# A minibinder along the edge of an ASCH domain

The target was an ASCH domain-containing protein from Candidatus Yanofskybacteria: MANKTLILRFCSRDRKNFLEVKRGEKWVETRAAIERYAQIKKGDKLIFVCGRERLSKVVKRVAIHKSIQALFKKYKIKDVMPWVKTLTEVRNAYHSYSGYDAKIKKLGLIAWELK

The starting binder had 74 residues: MSLSSDDDEAELDADIDALLRVDWRTLRRYRRDYLRRRGVSDAAIAAALDDDEADSFVLSAEEIRELVRSIRRQ

The two are predicted to dock like this:
Amino acid sequence: MANKTLILRFCSRDRKNFLEVKRGEKWVETRAAIERYAQIKKGDKLIFVCGRERLSKVVKRVAIHKSIQALFKKYKIKDVMPWVKTLTEVRNAYHSYSGYDAKIKKLGLIAWELK
Amino acid sequence: MSLSSDDDEAELDADIDALLRVDWRTLRRYRRDYLRRRGVSDAAIAAALDDDEADSFVLSAEEIRELVRSIRRQ
């Protein structure tokens, strides 16, 4: 059984998020659960790329949550978005991505624990 | 010098480094060529590579190795 590698590219404006993963502050990564992300299982590798830097994390646990609210019944906001303090700010962050409200509603949010 | 699993992980890490040194537009071209060689239809290739999140992608260790080989042959 061969493990998979997910390459996650961060543009320069998202460098803050990359550094939070690097420092271990953001230890839960999330995406709307589209097919490419849904295939990632425990033991698979995530490679975070920002400019010329990369870092590697192994997925320790994976789950799909039906909503943002359900996700944050399990995790603290700081585990997922360390720069954010309120659920309103969390919702704004997710909604800044094209079509994410509809994608989350249809598919849910996949969460990868990295520690 | 050669231990099977530890050396395999080091080789994979080196292959990932080589893959990621290529600019993303060029990397997408190599990914397209790889899929075409594997017999993936043009429609399925377009679906995989023209997505809004196409710069985030999943590869097996074998696919990484094969892509690196094709990059080095160019």
């Amino acid at each position: 059984m061969a493990n998979k590698t997910l390459i996650l590219r961060f543009c320069s404006r998202d460098r803050k998020n990359f550094l939070e993963v690097k420092r271990g502050e953001k230890w839960v990564e999330t995406r709307a659960a589209i097919e490419r992300y849904a295939q990632i299982k425990k033991g698979d590798k995530l490679i975070f790329v920002c400019g010329r830097e990369r870092l590697s994390k192994v997925v320790k646990r994976v789950a799909i949550h039906k909503s943002i609210q359900a996700l944050f019944k399990k995790y603290k906001i700081k585990d997922v978005m360390p720069w954010v303090k309120t659920l309103t700010e969390v919702r704004n962050a997710y909604h800044s991505y094209s079509g994410y409200d509809a994608k989350i509603k249809k598919l849910g949010l996949i969460a990868w624990e990295l520690k | 010098m050669s231990l099977s699993s530890d050396d395999d992980e080091a080789e994979l890490d080196a292959d990932i480094d080589a893959l990621l040194r290529v600019d993303w537009r060029t990397l997408r071209r190599y990914r397209r060529d790889y899929l075409r060689r594997r017999g993936v239809s043009d429609a399925a290739i377009a679906a995989a590579l023209d997505d809004d999140e196409a710069d985030s992608f999943v590869l097996s260790a074998e696919e990484i190795r094969e892509l690196v080989r094709s990059i080095r042959r160019q």

The binder's strand paired with the target's backbone at Thr5 and Ile7. On one side, an acidic binder loop met target Arg9, Arg36, Tyr37 and Lys103. On the other, the binder's first two helices lay over a target sheet bearing Lys45, Val49 and Arg54. All structures and binding effects described here were predicted, and none was measured.

Each mutant was built on the baseline, the best design up to that point.

## The acidic loop and the strand

The first mutant changed aspartate 13 to asparagine, glutamate 53 to aspartate and serine 60 to proline. Asp13 had formed a salt bridge with target Lys45, Glu53 had engaged target Arg36, Tyr37 and Lys103, and Ser60 had grazed target Asn3. It ranked far worse than the start. The shorter Asp53 held only a salt bridge to target Arg36, Asn13 lost the Lys45 pairing, and binder Trp24 lost its packing against the target. Reduced reach at 53 may have contributed, though no change was isolated.

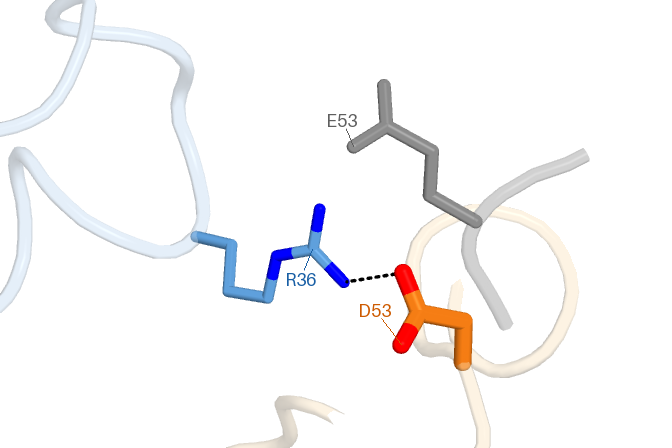
Glutamate 53 to aspartate near target Arg36, with the old binder laid onto the new pose, the old side chain gray, the new one orange and the target blue. Only one of the repeated predictions is pictured each time, with dashes for its possible hydrogen bonds; some don't hold up in repeat predictions, and the text doesn't count them.

Next came leucine 49 to valine, phenylalanine 57 to leucine and alanine 61 to proline. Leu49 had lacked a lasting contact, Phe57 had paired with and leaned on target Ile7, and Ala61 had brushed target Asn3. This mutant outperformed the start in silico and became the baseline. Leu57 kept the backbone pairing, Val49 just reached target Arg36, and Pro61 settled against target Ala2 and Asn3, perhaps securing the strand's end. Binder Asp52 took over the bridge to target Lys103.

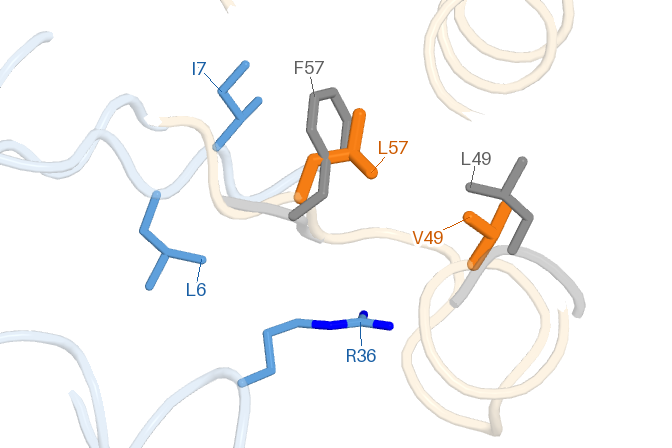
Phenylalanine 57 to leucine and leucine 49 to valine, with target Leu6, Ile7 and Arg36.

Serine 56 to alanine altered a residue that hydrogen-bonded to target Arg36 and Tyr37 and rested against the tyrosine. The mutant ranked worse. Ala56 kept only the packing, and binder Asp51 lost its bridge to Arg36. The hydroxyl probably helped anchor the junction of loop and strand.

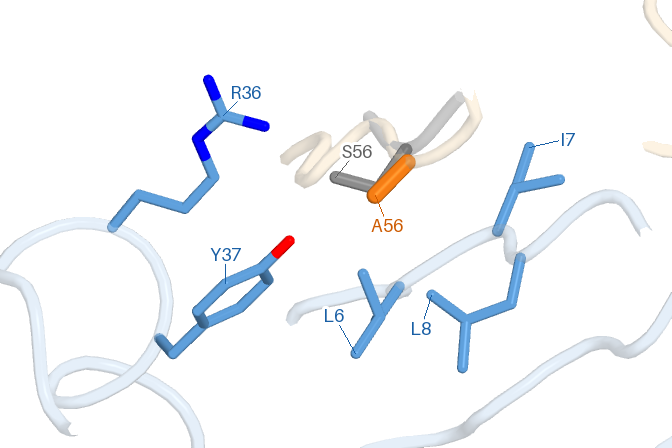
Serine 56 to alanine beside target Arg36 and Tyr37.

Serine 56 to alanine was then combined with isoleucine 16 to leucine and aspartate 17 to serine. Ile16 had touched target Ile47, and Asp17 had paired with target Arg54. The combination underperformed heavily in silico. Leu16 reached target Thr5 as well as Ile47, but the bridges from binder 17 and 52 disappeared, and Ala56 lacked the hydroxyl's bonds despite keeping a backbone bond to target Arg36. These polar losses may have compounded one another.

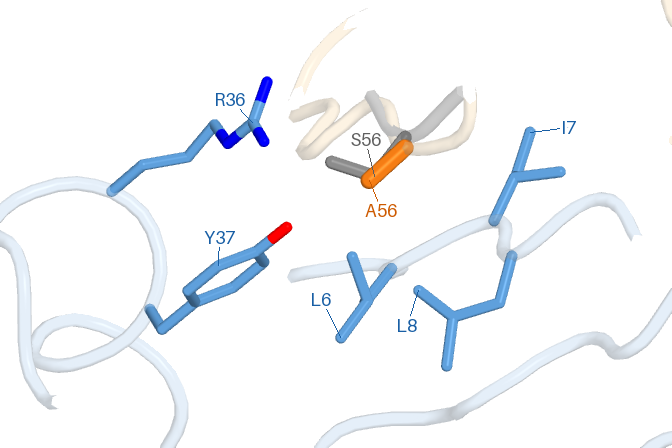
Serine 56 to alanine, with target Leu8, Arg36 and Tyr37.

Aspartate 55 to glycine trimmed a residue that held target Arg9 by both a salt bridge and a backbone hydrogen bond. The ranking hardly moved, and the baseline stayed. Gly55 preserved the backbone bond, suggesting that the charge pair was dispensable.

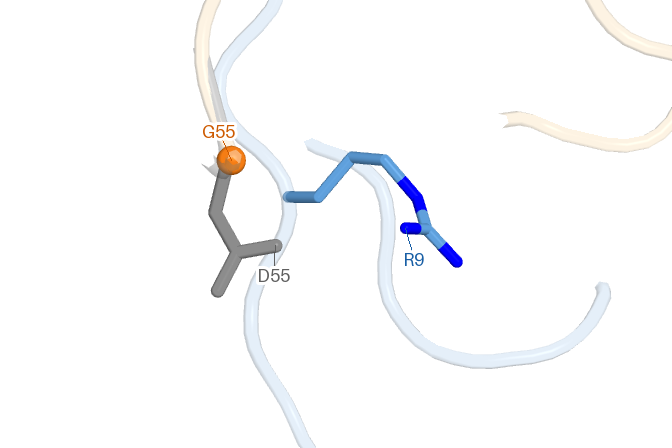
Aspartate 55 to glycine at target Arg9.

## The first helix and the loop

Aspartate 17 to serine was next made alone, replacing the carboxylate paired with target Arg54. It ranked about level with the baseline and was not kept. Ser17 hydrogen-bonded to the same arginine, apparently an adequate substitute.

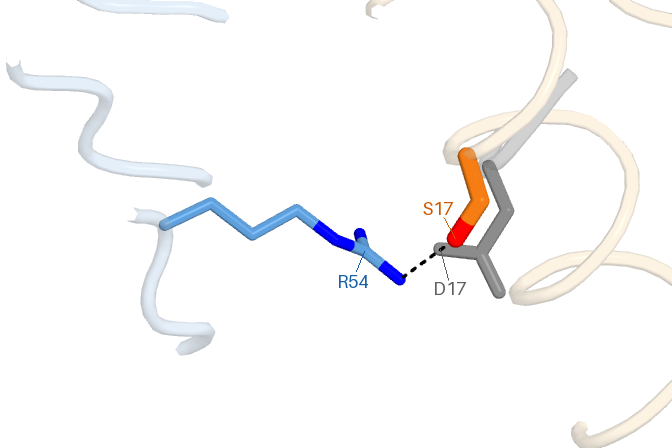
Aspartate 17 to serine at target Arg54.

Isoleucine 16 to leucine returned alongside serine 70 to threonine. Ile16 had sat against target Ile47, while Ser70 had no regular partner. The pair ranked better, and both changes were carried forward. Leu16 contacted target Ile47 and Arg54, binder Leu12 met target Lys45, and binder Asp13 switched its bridge from Lys45 to Arg54. Thr70 still had no partner, so a better fit of the first helix was a plausible, unproven cause.

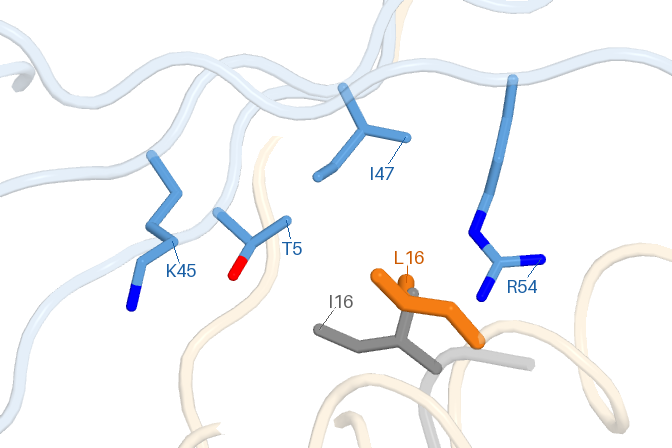
Isoleucine 16 to leucine among target Thr5, Lys45, Ile47 and Arg54.

The next mutant took leucine 20 to tryptophan and glutamate 53 to valine. Leu20 had covered target Ile7 and Val49; Glu53 had lain against target Ile34 and Tyr37, hydrogen-bonding to the latter. It ranked far worse. Trp20 added contact with target Arg54 and Val53 retained the packing, but the bond to Tyr37 vanished, as did binder Leu12's contact with target Lys45. Either the missing carboxylate or the bulky indole could have been responsible.

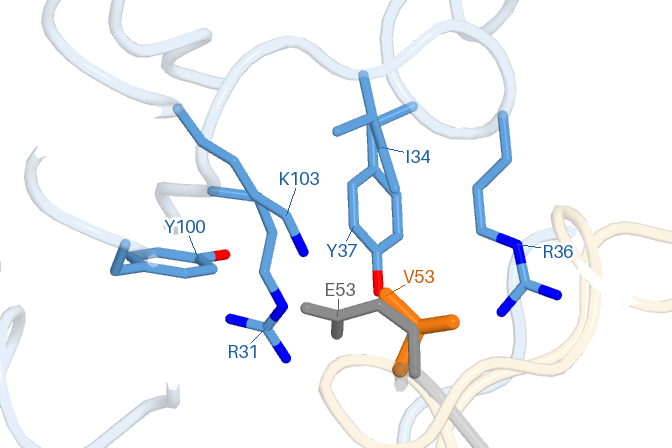
Glutamate 53 to valine near target Ile34, Arg36, Tyr37 and Lys103.

Aspartate 17 to glutamate, glutamate 53 to arginine and aspartate 55 to glycine changed the partners of target Arg54, Tyr37 and Arg9, respectively. In silico, this mutant underperformed by a wide margin. Glu17 kept its bridge and Gly55 its backbone bond, but Arg53 left its old site for target Tyr97, and binder Ser56 lost its backbone bond to target Arg36. Since Gly55 alone had been tolerated, a positive charge near target Arg36 and Lys103 was the likeliest culprit.

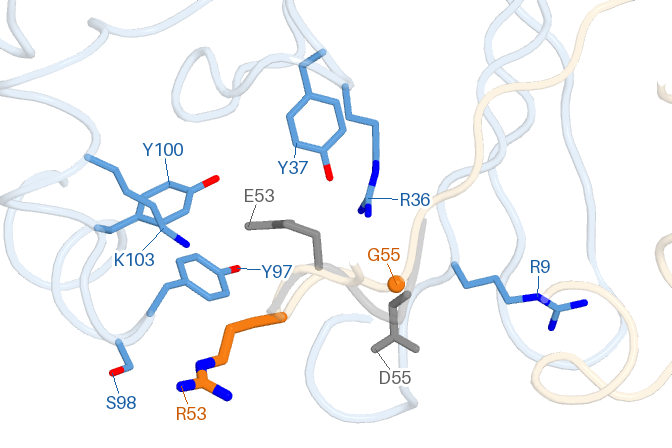
Glutamate 53 to arginine and aspartate 55 to glycine, with target Arg9, Arg36, Tyr37 and Tyr97.

Glutamate 9 to aspartate and leucine 19 to isoleucine accompanied another serine 56 to alanine. Binder Glu9 had bridged to target Lys45, Leu19 had no persistent contact, and Ser56 had held target Arg36 and Tyr37. The result ranked worse than the baseline. Asp9 maintained the bridge and Ile19 stayed unengaged, while Ala56 again lost the hydrogen bonds, probably enough to explain the drop.

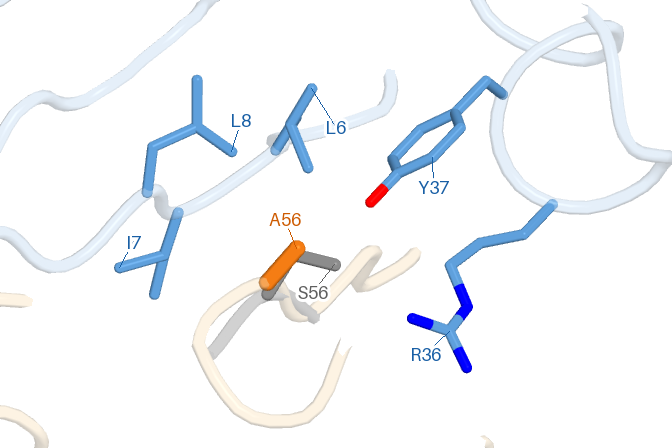
Serine 56 to alanine facing target Arg36 and Tyr37.

## The helices and the paired strand

Arginine 31 to tyrosine changed a position in the binder's second helix that made no sustained contact with the target. It outperformed the baseline in silico and was adopted. Tyr31 made no such contact either, so the interface offered no explanation; an effect on the binder's own fold or charge was possible.

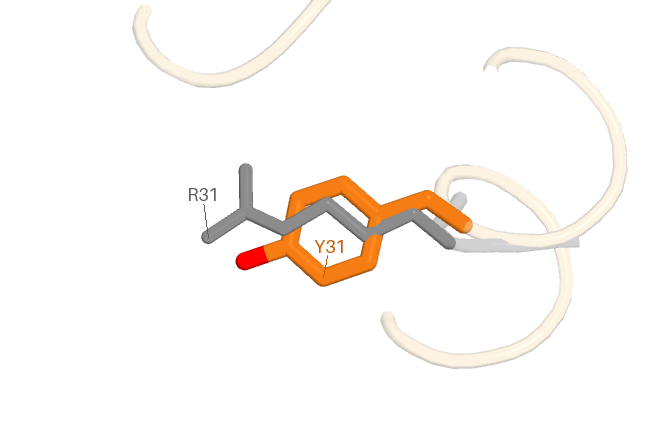
Arginine 31 to tyrosine, with no target residue near enough to draw.

Leucine 57 to phenylalanine restored the original residue where the binder's backbone paired with target Ile7. The reversion ranked worse. The pairing survived, and binder Asp55 even gained packing against target Arg9. Leucine was thus preferred here, for reasons the contacts did not reveal.

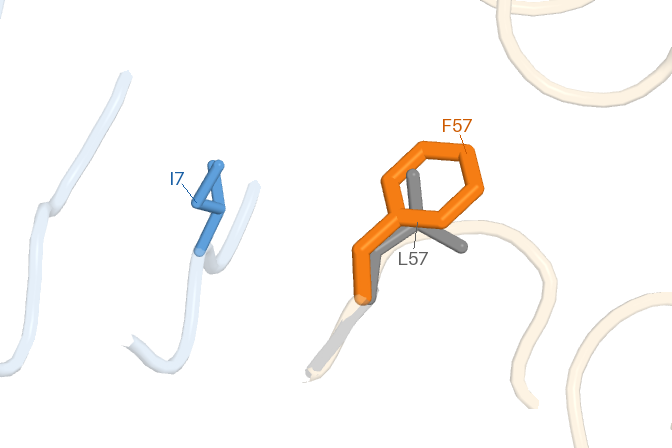
Leucine 57 to phenylalanine beside target Ile7.

Leucine 20 to valine shortened the side chain spanning target Ile7 and Val49. This mutant underperformed in silico. Val20 kept Val49 and gained a backbone bond to target Arg9 but lost Ile7, and some loop contacts rearranged. Valine was probably too short to cover both hydrophobic residues.

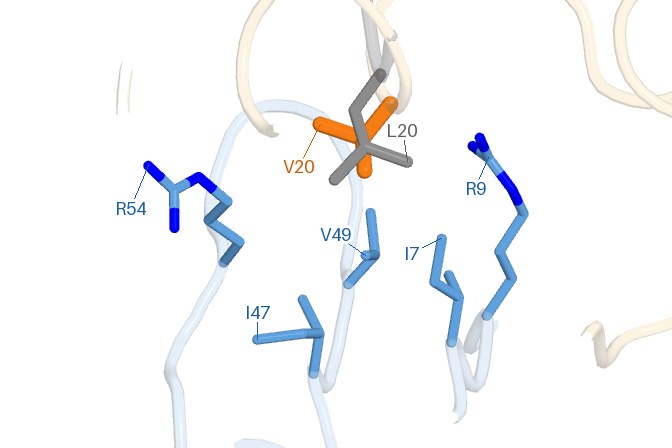
Leucine 20 to valine near target Ile7, Arg9 and Val49.

Leucine 16 to valine, aspartate 55 to serine and isoleucine 64 to leucine came together. Leu16 had rested on target Ile47, Asp55 had held target Arg9, and Ile64 had skimmed target Thr5. The mutant ranked far worse. The binder shifted, bringing Val16 to target Arg54, Ser55 to target Cys11 and Asp14, and Leu64 to target Ile7, which binder Leu20 and Trp24 no longer covered. That displacement probably hurt, but could not be traced to one change.

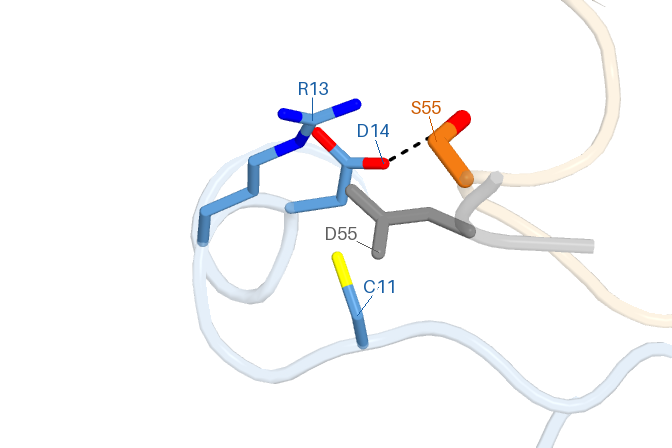
Aspartate 55 to serine near target Cys11, Arg13 and Asp14, with the old binder laid onto the new pose.

Leucine 12 to aspartate was paired with leucine 59 to tyrosine. Leu12 had lightly contacted target Lys45, and Leu59 had paired with the backbone of target Thr5. Together they underperformed sharply in silico. Tyr59 kept the pairing and added packing against target Ile7, while Asp12 had no stable partner. These modest differences did not explain so large a fall, although aspartate might have destabilized the helix.

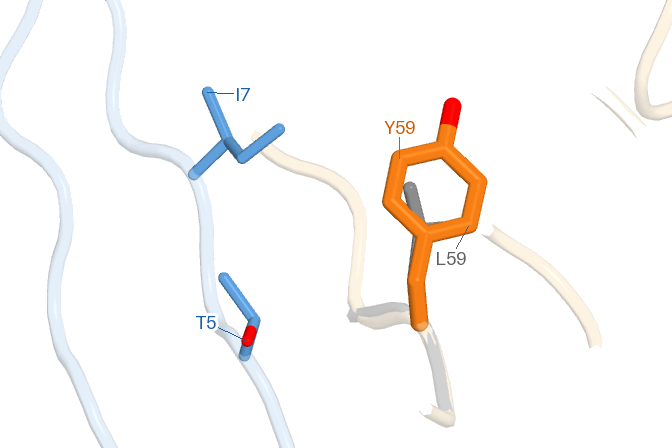
Leucine 59 to tyrosine beside target Thr5 and Ile7.

Another mutant combined leucine 19 to proline, serine 56 to lysine and isoleucine 64 to arginine. Leu19 and Ile64 had grazed target Ile7 and Thr5, respectively, and Ser56 had bonded to target Arg36 and Tyr37. It ranked far worse, and the binder could not be placed reliably. Proline may have broken the helix, or lysine may have been repelled by Arg36, but there were no trustworthy contacts to judge by.

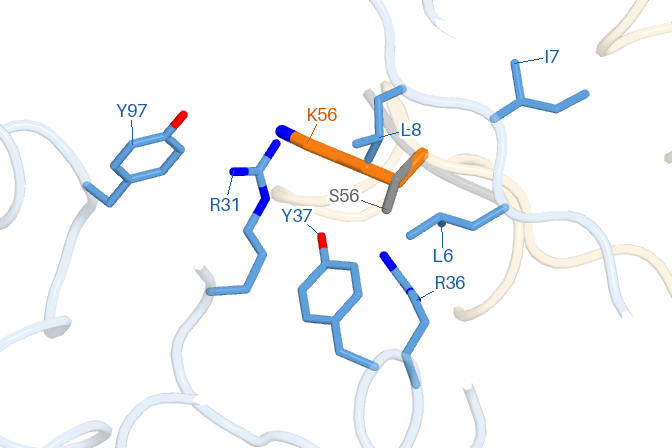
Serine 56 to lysine, with target Leu8, Arg36 and Tyr37.

## The interface as a whole

The best design was the mutant that introduced Tyr31, which also carried Leu16, Val49, Leu57, Pro61 and Thr70. It ranked far better than the start and had a confidently predicted interface: MSLSSDDDEAELDADLDALLRVDWRTLRRYYRDYLRRRGVSDAAIAAAVDDDEADSLVLSPEEIRELVRTIRRQ

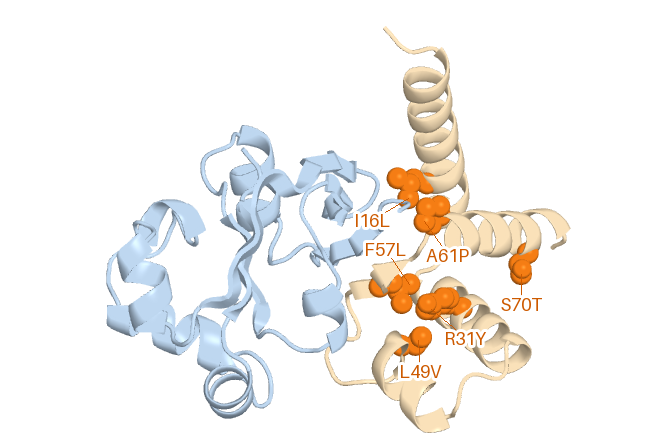
The final complex, with the target pale blue, the binder pale orange and side chains that differ from the start as orange spheres.

The predictions favored a binder strand whose residues 57 and 59 paired with target Ile7 and Thr5, with leucine preferred over phenylalanine at 57. Between them, binder Val58, never varied, nestled against target Leu6 and Ile40. Target Arg36 and Tyr37 were best served by a small hydroxyl at binder 56 and apparently by glutamate at 53, although that position was only changed in combination. On the first helix, leucines at 16 and 20 suited the hydrophobic patch of target Ile7, Ile47 and Val49.

Acidic binder residues complemented the basic surface, yet the salt bridges from 17 and 55 could each be given up singly. The predictions disfavored alanine at 56 and valine at 20. Less certainly, since the evidence came from combined changes, they also argued against a shorter or positive residue at 53, tryptophan at 20, and aspartate at 12 or proline at 19 in the first helix.